Substitutions in a nanobody against a RelE/ParE family toxin

The target was a type II toxin-antitoxin system RelE/ParE family toxin from Aquibium.

Target sequence: MKIRLTRAASDEIQDIYGYLAIQLPSARAGFEERLLQVLRDIRDFPETGRATDKASVRIRNTRPYPYLIYFRTSASEVVVVRVLHGARDPKLCPPDLASRYP

Starting nanobody, numbered sequentially rather than by an antibody scheme: QVQLVESGGGSVQAGGSLRLSCAASGTTFGITLYGWFRQAPGKEREGVAALSVRRGTTYYADSVKGRFTVSLDNAKNTVYLQMNSLKPEDTALYYCAAFAKAYTADGILYLTPYWGQGTQVTVSA

The predicted pose of the binder on its target:
Amino acid sequence: MKIRLTRAASDEIQDIYGYLAIQLPSARAGFEERLLQVLRDIRDFPETGRATDKASVRIRNTRPYPYLIYFRTSASEVVVVRVLHGARDPKLCPPDLASRYP
Amino acid sequence: QVQLVESGGGSVQAGGSLRLSCAASGTTFGITLYGWFRQAPGKEREGVAALSVRRGTTYYADSVKGRFTVSLDNAKNTVYLQMNSLKPEDTALYYCAAFAKAYTADGILYLTPYWGQGTQVTVSA
């Protein structure tokens, strides 16, 4: 199955990289490695993660990092639609994790 | 495939200013983020400032906020670091970096860094 990112998701990943490269440089390479791992898991097992109220939109966390990956699946591809800081979803991003990566 | 050339380093007294330049050449269409990093003797390299190419969003280390400004002339593929109110603790070798989009063999997006050779900034008390 193929995986792709919307422009919004790609921009959001690049913003996270820019933030980490400057504010938490020791975390940047680790986050990149974790993100690649999670994206591969989503591609191979797209039914993982938490379902949402919107049809076919699912959420996967990137623990130990506080970012949430929003994606949808069709018959032929997985589309990552957003990558957002999880401060607004305490069930998936506890407050202590959120505060470490503002 | 991307080459970066820094210039503008030198020696100044505390309170002074310098402007660093970093000219990018080669396959620059894929560059999504430019950054300035620095390394003082006996310390690890640290991030100073970064700029997102598409959105123009800027990021600054807390130690330089309000004193340093990163900017991009996209037509010239040149990124700048304006450094004002310089302090002795700003003394370091300053590196330009460019982060370009790349894809793994299985099609997953990541960023590949390219680095310049660095330019020395020395701030005397």

All structures and binding effects described here were computed, and none was measured.

1. The S52R substitution replaced a CDR2 serine that only grazed the target's Asp15. The mutant's predicted target binding was enhanced, and it succeeded the starting design as the reference. Arg52 formed salt bridges with the target's Asp11 and Asp15, hydrogen-bonded to the Asp11 backbone and lay against Gln14, although the binder's Arg55 lost its own bridge to Asp11. Acidic residues four positions apart share one face of a helix, and a long, positive side chain probably helped by reaching both.

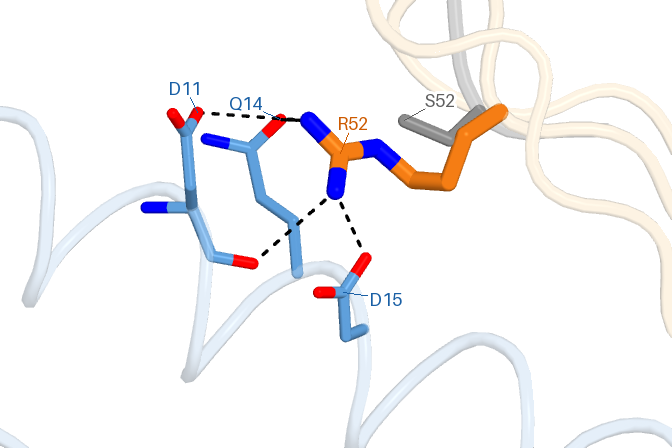
S52R beside the target's Asp11, Gln14 and Asp15, with the old side chain in gray, the new one in orange and target residues in blue. Here and below, any dashes link polar atoms that lie close in one sampled model; only those that persist from model to model count as bonds in the text.

2. L111I changed a CDR3 leucine that rested on the target's Tyr17 and made a backbone hydrogen bond to its Glu32. Relative to the reference, the substitution seemed to disfavor complex formation in the model, and it was dropped. Ile111 still met Tyr17, but the bond to Glu32 was gone, as were backbone contacts from the binder's Arg52 and Tyr59 to the target. Isoleucine branches at the beta carbon, next to the main chain, and that bulk may have fitted less well here.

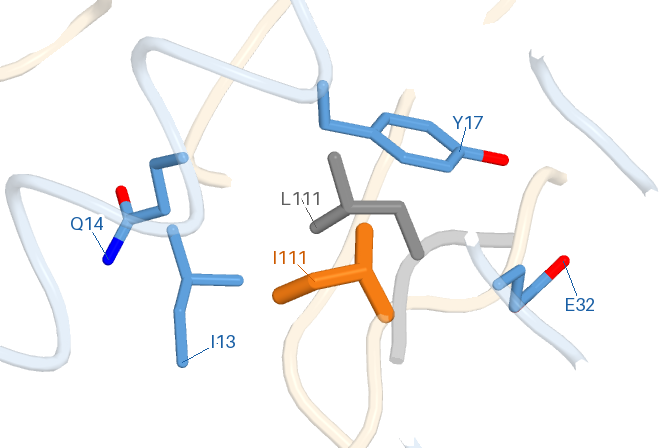
L111I with the target's Ile13, Gln14, Tyr17 and Glu32.

3. A50W put tryptophan in place of a CDR2 alanine that touched the target's Ile22. The variant likely ranked below the reference as a binder, so alanine stayed. Trp50 contacted Ile22 and Gly18 and hydrogen-bonded to the Gly18 backbone. However, the binder's Leu33 and Tyr59 both lost contact with Gly18, and Tyr59 lost its bond to the backbone of the target's Asp15. The large ring apparently made its contacts at its neighbors' expense.

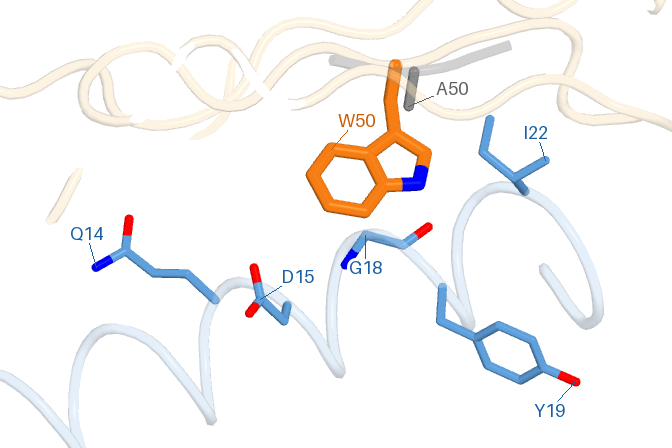
A50W with the target's Gln14, Asp15, Gly18, Tyr19 and Ile22.

4. A50V made a smaller addition to the same alanine, next to the target's Ile22. The binder was expected to bind less tightly, and the substitution was not kept. Val50 touched only Ile22, as alanine had. Meanwhile the binder's Leu33 left the target's Gly18, and its Arg52 and Tyr59 lost their hydrogen bonds to the target backbone. Even two extra methyl groups may have hindered a close approach to the helix.

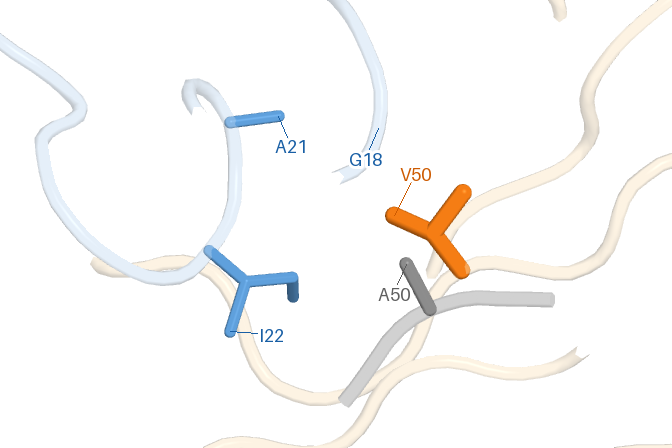
A50V with the target's Gly18, Ala21 and Ile22.

5. L33V shortened a CDR1 leucine that lay over the target's Gly18. Predicted target binding was diminished, and the reference stood. Val33 merely brushed the target's Gln14, and the binder's Thr32 lost its hydrogen bond to that glutamine. Glycine leaves a hollow on a helix surface, which leucine was presumably long enough to cover and valine was not.

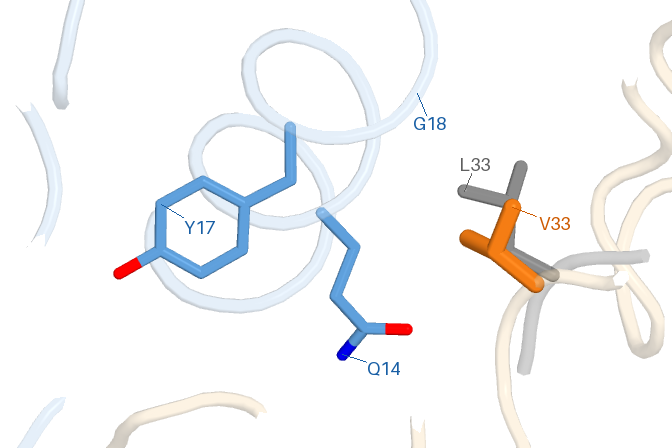
L33V with the target's Gln14, Tyr17 and Gly18.

6. L109F exchanged a CDR3 leucine that contacted the target's Ser10 for phenylalanine. The substitution seemed to favor complex formation in the model, and this variant, S52R+L109F, became the reference. Phe109 settled against the target's Leu5 and Ile13, while the binder's Asp106 and Ile108 gained contacts with the target's Arg43. The ring probably buried more nonpolar surface by spanning a strand residue and a helix residue. The binder's Leu111 lost its backbone bond to the target's Glu32, which suggested that this bond was dispensable.

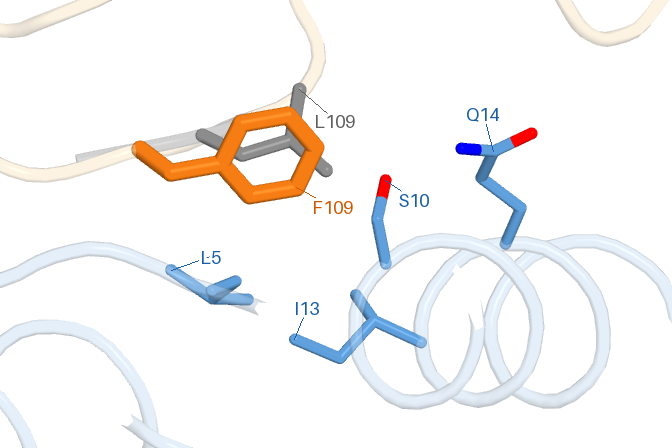
L109F with the target's Leu5, Ser10, Ile13 and Gln14.

7. L33T returned to the CDR1 leucine, which now touched the target's Tyr17 as well as Gly18. With threonine there, the binder likely ranked below the reference, and leucine was retained. Thr33 kept no consistent contact with the target. Threonine and valine are both short and beta-branched, so the similar results for a polar and a nonpolar residue pointed to lost reach as the common cause.

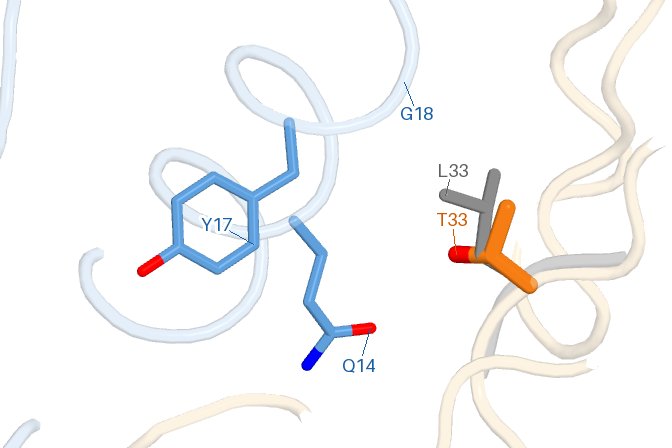
L33T with the target's Gln14, Tyr17 and Gly18.

8. L111G removed the CDR3 side chain that now lay against the target's Gln14 and Tyr17. The binder was expected to bind far less tightly, and the variant was set aside. The complex could not be modelled with confidence, so its contacts offered no explanation. On general grounds, glycine would give up the nonpolar contact with Tyr17 and make the loop more flexible.

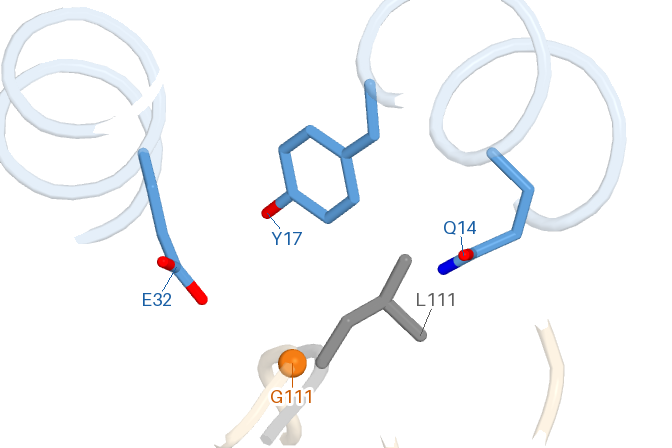
L111G with the target's Gln14, Tyr17 and Glu32.

9. R55D reversed the charge of a CDR2 arginine that leaned on the target's Asp11 and formed a salt bridge with its Asp15. Predicted target binding was greatly diminished, and arginine was kept. Asp55 had no lasting contact with the target, and the binder's Arg52 lost both its bridge to Asp11 and its contacts with Gln14. A negative charge near this acidic patch probably removed an attraction and unsettled the neighboring arginine too.

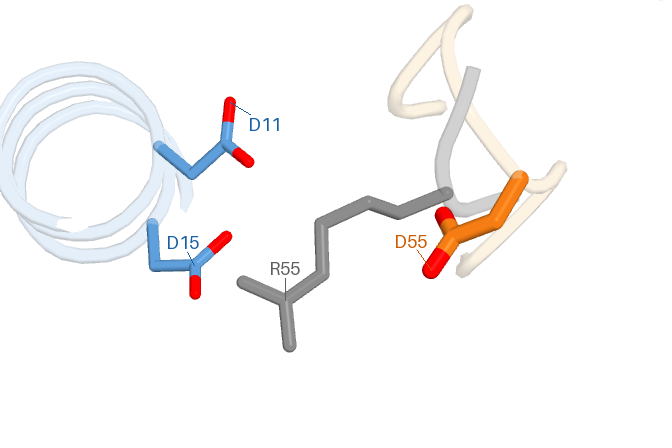
R55D with the target's Asp11 and Asp15.

10. L111M placed methionine at the CDR3 position where leucine met the target's Gln14 and Tyr17. Relative to the reference, the substitution seemed to leave modelled complex formation essentially unaffected, and it was not adopted. Met111 touched the same residues. Taken with the isoleucine and glycine variants, this suggested that the site suited a sizeable nonpolar side chain without a beta branch.

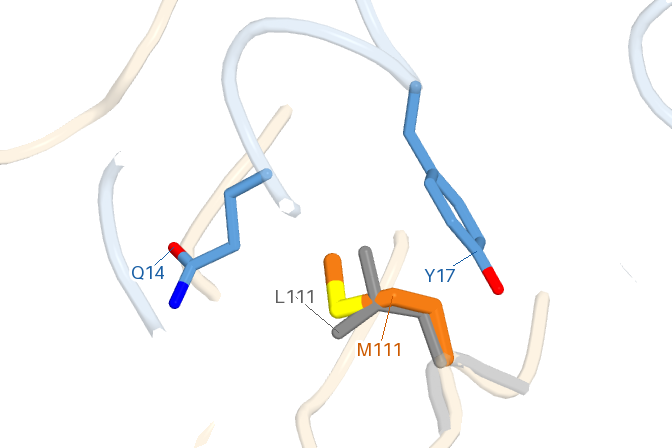
L111M with the target's Gln14 and Tyr17.

11. F109I replaced the CDR3 ring that rested on the target's Leu5 and Ile13. The variant likely ranked far below the reference as a binder, so phenylalanine remained. Ile109 reached Leu5 but not Ile13. Since phenylalanine had also outperformed leucine, nonpolar character alone seemed insufficient, and the breadth of the ring probably mattered.

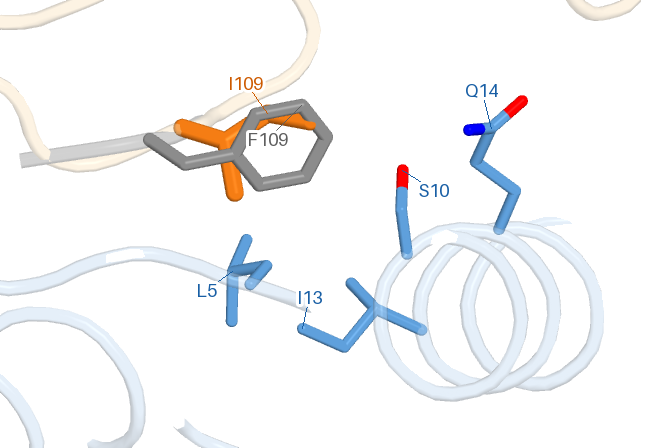
F109I with the target's Leu5, Ser10, Ile13 and Gln14.

12. Y59T altered a CDR2 tyrosine that lay across the target's Gly18, Tyr19 and Ile22 and hydrogen-bonded to the backbone of its Asp15. The binder was expected to bind less tightly, and the reference was unchanged. Thr59 retained only the Ile22 contact. Threonine also carries a hydroxyl group, but it was presumably too short to cover the helix or reach Asp15.

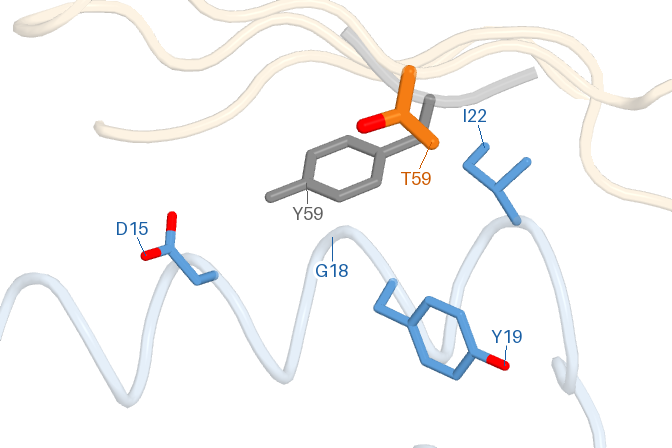
Y59T with the target's Asp15, Gly18, Tyr19 and Ile22.

13. Y59H offered a smaller ring in place of the same tyrosine, with its contacts to the target's Asp15, Gly18, Tyr19 and Ile22. The mutant's predicted target binding was diminished, and tyrosine stayed. His59 preserved the contacts with Gly18, Tyr19 and Ile22 but lacked the bond to the Asp15 backbone. Both replacements lost that bond, which suggested that tyrosine's value lay partly in the hydroxyl at the tip of its ring.

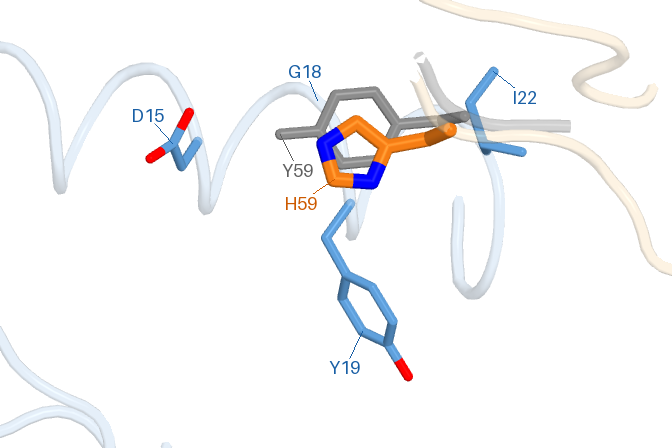
Y59H with the target's Asp15, Gly18, Tyr19 and Ile22.

14. A50R introduced arginine at the CDR2 alanine facing the target's Ile22. Relative to the reference, it seemed to strongly disfavor complex formation in the model, and it was discarded. No reliable arrangement of the complex emerged, so the cause was uncertain. Crowding would fit the tryptophan and valine results, and a charge against a nonpolar surface may have added to the cost.

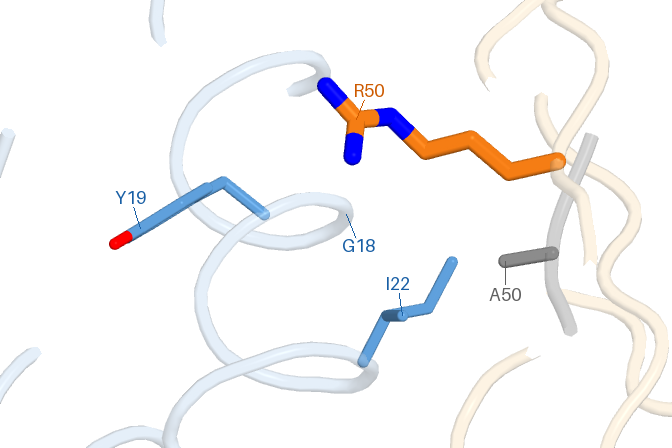
A50R with the target's Gly18, Tyr19 and Ile22.

15. R52D swapped out the CDR2 arginine that bridged the target's Asp11 and Asp15 and hydrogen-bonded to its Gln14 and the Asp11 backbone. The variant likely ranked below the reference as a binder, and arginine was carried forward. Asp52 still bonded to Gln14, but it lost the salt bridges and brought a negative charge close to Asp15. Arginine's advantage over both serine and aspartate supported charge pairing as the explanation.

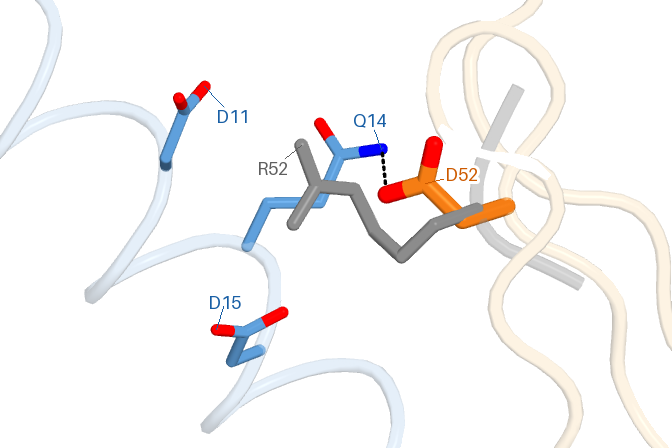
R52D with the target's Asp11, Gln14 and Asp15.

16. Y110D changed a CDR3 tyrosine that made only glancing contact with the target's Glu32 and Leu36. The binder was expected to bind far less tightly, and the substitution was not retained. Asp110 lay against Leu36, while the binder's Ile108 lost that leucine and gained the target's Ile3. The tyrosine's sparse contacts did not explain so large an effect. Possibly its ring supported the loop, or a carboxylate was unwelcome between a leucine and a glutamate.

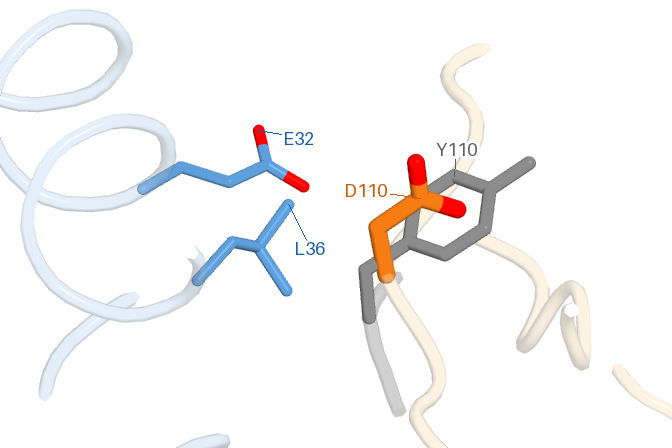
Y110D with the target's Glu32 and Leu36.

17. I108L moved the branch point of a CDR3 isoleucine that contacted the target's Leu36, Leu39, Arg40 and Arg43. Predicted target binding was greatly enhanced, and the variant became the reference. Leu108 gave up Arg43, kept the other contacts and reached Ile3 and Leu5 on the target's strand. Nearby, the binder's Phe109 gained the target's Ser10 and Gln14, and its Tyr110 settled against Glu32. The two isomers are the same size, so shape was the likely cause, with leucine filling the space between strand and helix more fully.

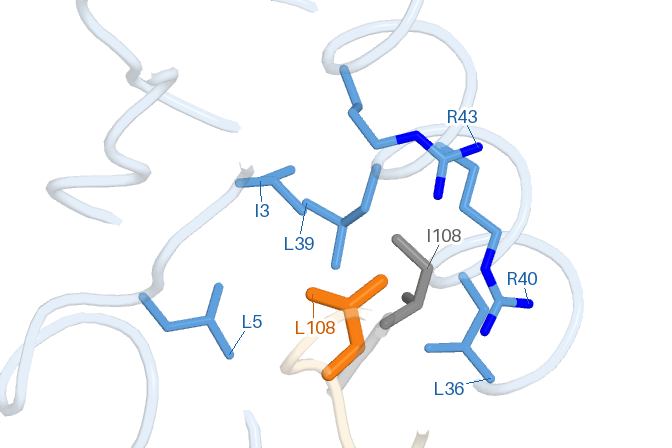
I108L with the target's Ile3, Leu5, Leu36, Leu39, Arg40 and Arg43.

18. L108T put a small polar residue where that leucine met the target's Ile3, Leu5, Leu36, Leu39 and Arg40. Relative to the reference, it seemed to disfavor complex formation in the model, and leucine was kept. Thr108 touched only Ile3 and Leu39. The binder's Ala105 and Asp106 gained backbone hydrogen bonds to the target's Lys2 and Ile3, respectively, but Asp106 lost its salt bridge with Arg40. The new bonds apparently did not compensate for that loss and a poorly filled nonpolar site.

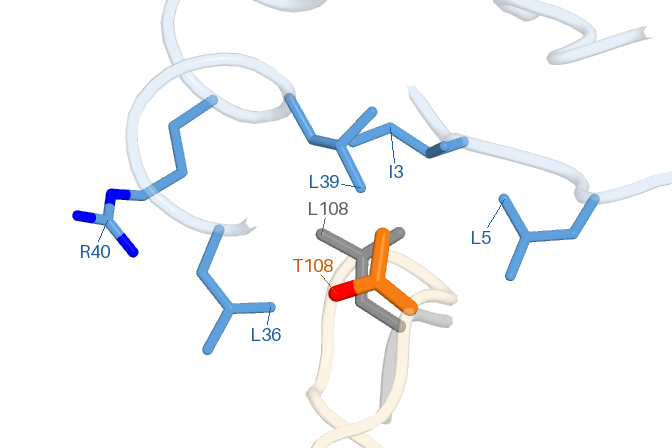
L108T with the target's Ile3, Leu5, Leu36, Leu39 and Arg40.

The best design overall was S52R+I108L+L109F. It was predicted to bind far better than the starting nanobody, and its interface was modelled with confidence.

Final sequence: QVQLVESGGGSVQAGGSLRLSCAASGTTFGITLYGWFRQAPGKEREGVAALRVRRGTTYYADSVKGRFTVSLDNAKNTVYLQMNSLKPEDTALYYCAAFAKAYTADGLFYLTPYWGQGTQVTVSA

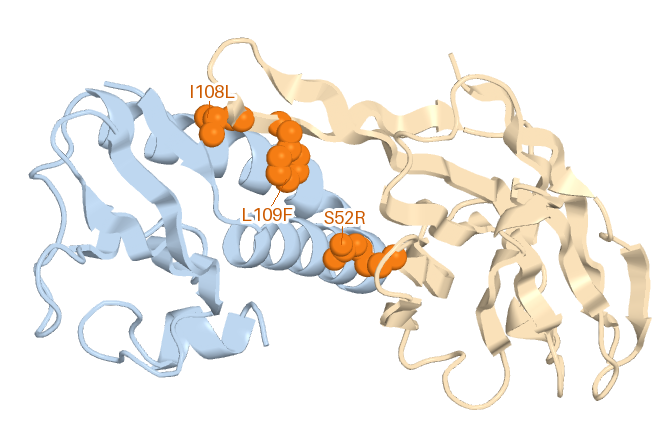
The whole final complex, with the target in pale blue, the binder in pale orange and the side chains changed by S52R+I108L+L109F as orange spheres.

The predictions favored a binder that combined close nonpolar fit in CDR3 with positive charge in CDR2. In CDR3, they favored leucine at 108 among the target's Ile3, Leu5, Leu36 and Leu39, phenylalanine at 109 against Leu5 and Ile13, and leucine or methionine at 111 beside Tyr17. In CDR2, arginines at 52 and 55 suited the target's Asp11 and Asp15. Around the target's Gly18 and Ile22, the preferred binder residues were leucine at 33 for reach, alanine at 50 for clearance, and tyrosine at 59 for its ring and hydroxyl. The binder's Asp106 paired with the target's Arg40 and Arg43, although no variant tested its importance.

The predictions argued against aspartate at binder positions 52, 55 and 110, larger residues at 50, smaller ones at 59 and glycine at 111. They also disfavored the beta-branched residues tried at 33, 108, 109 and 111, where the target seemed to need side chains that carried their bulk farther from the backbone.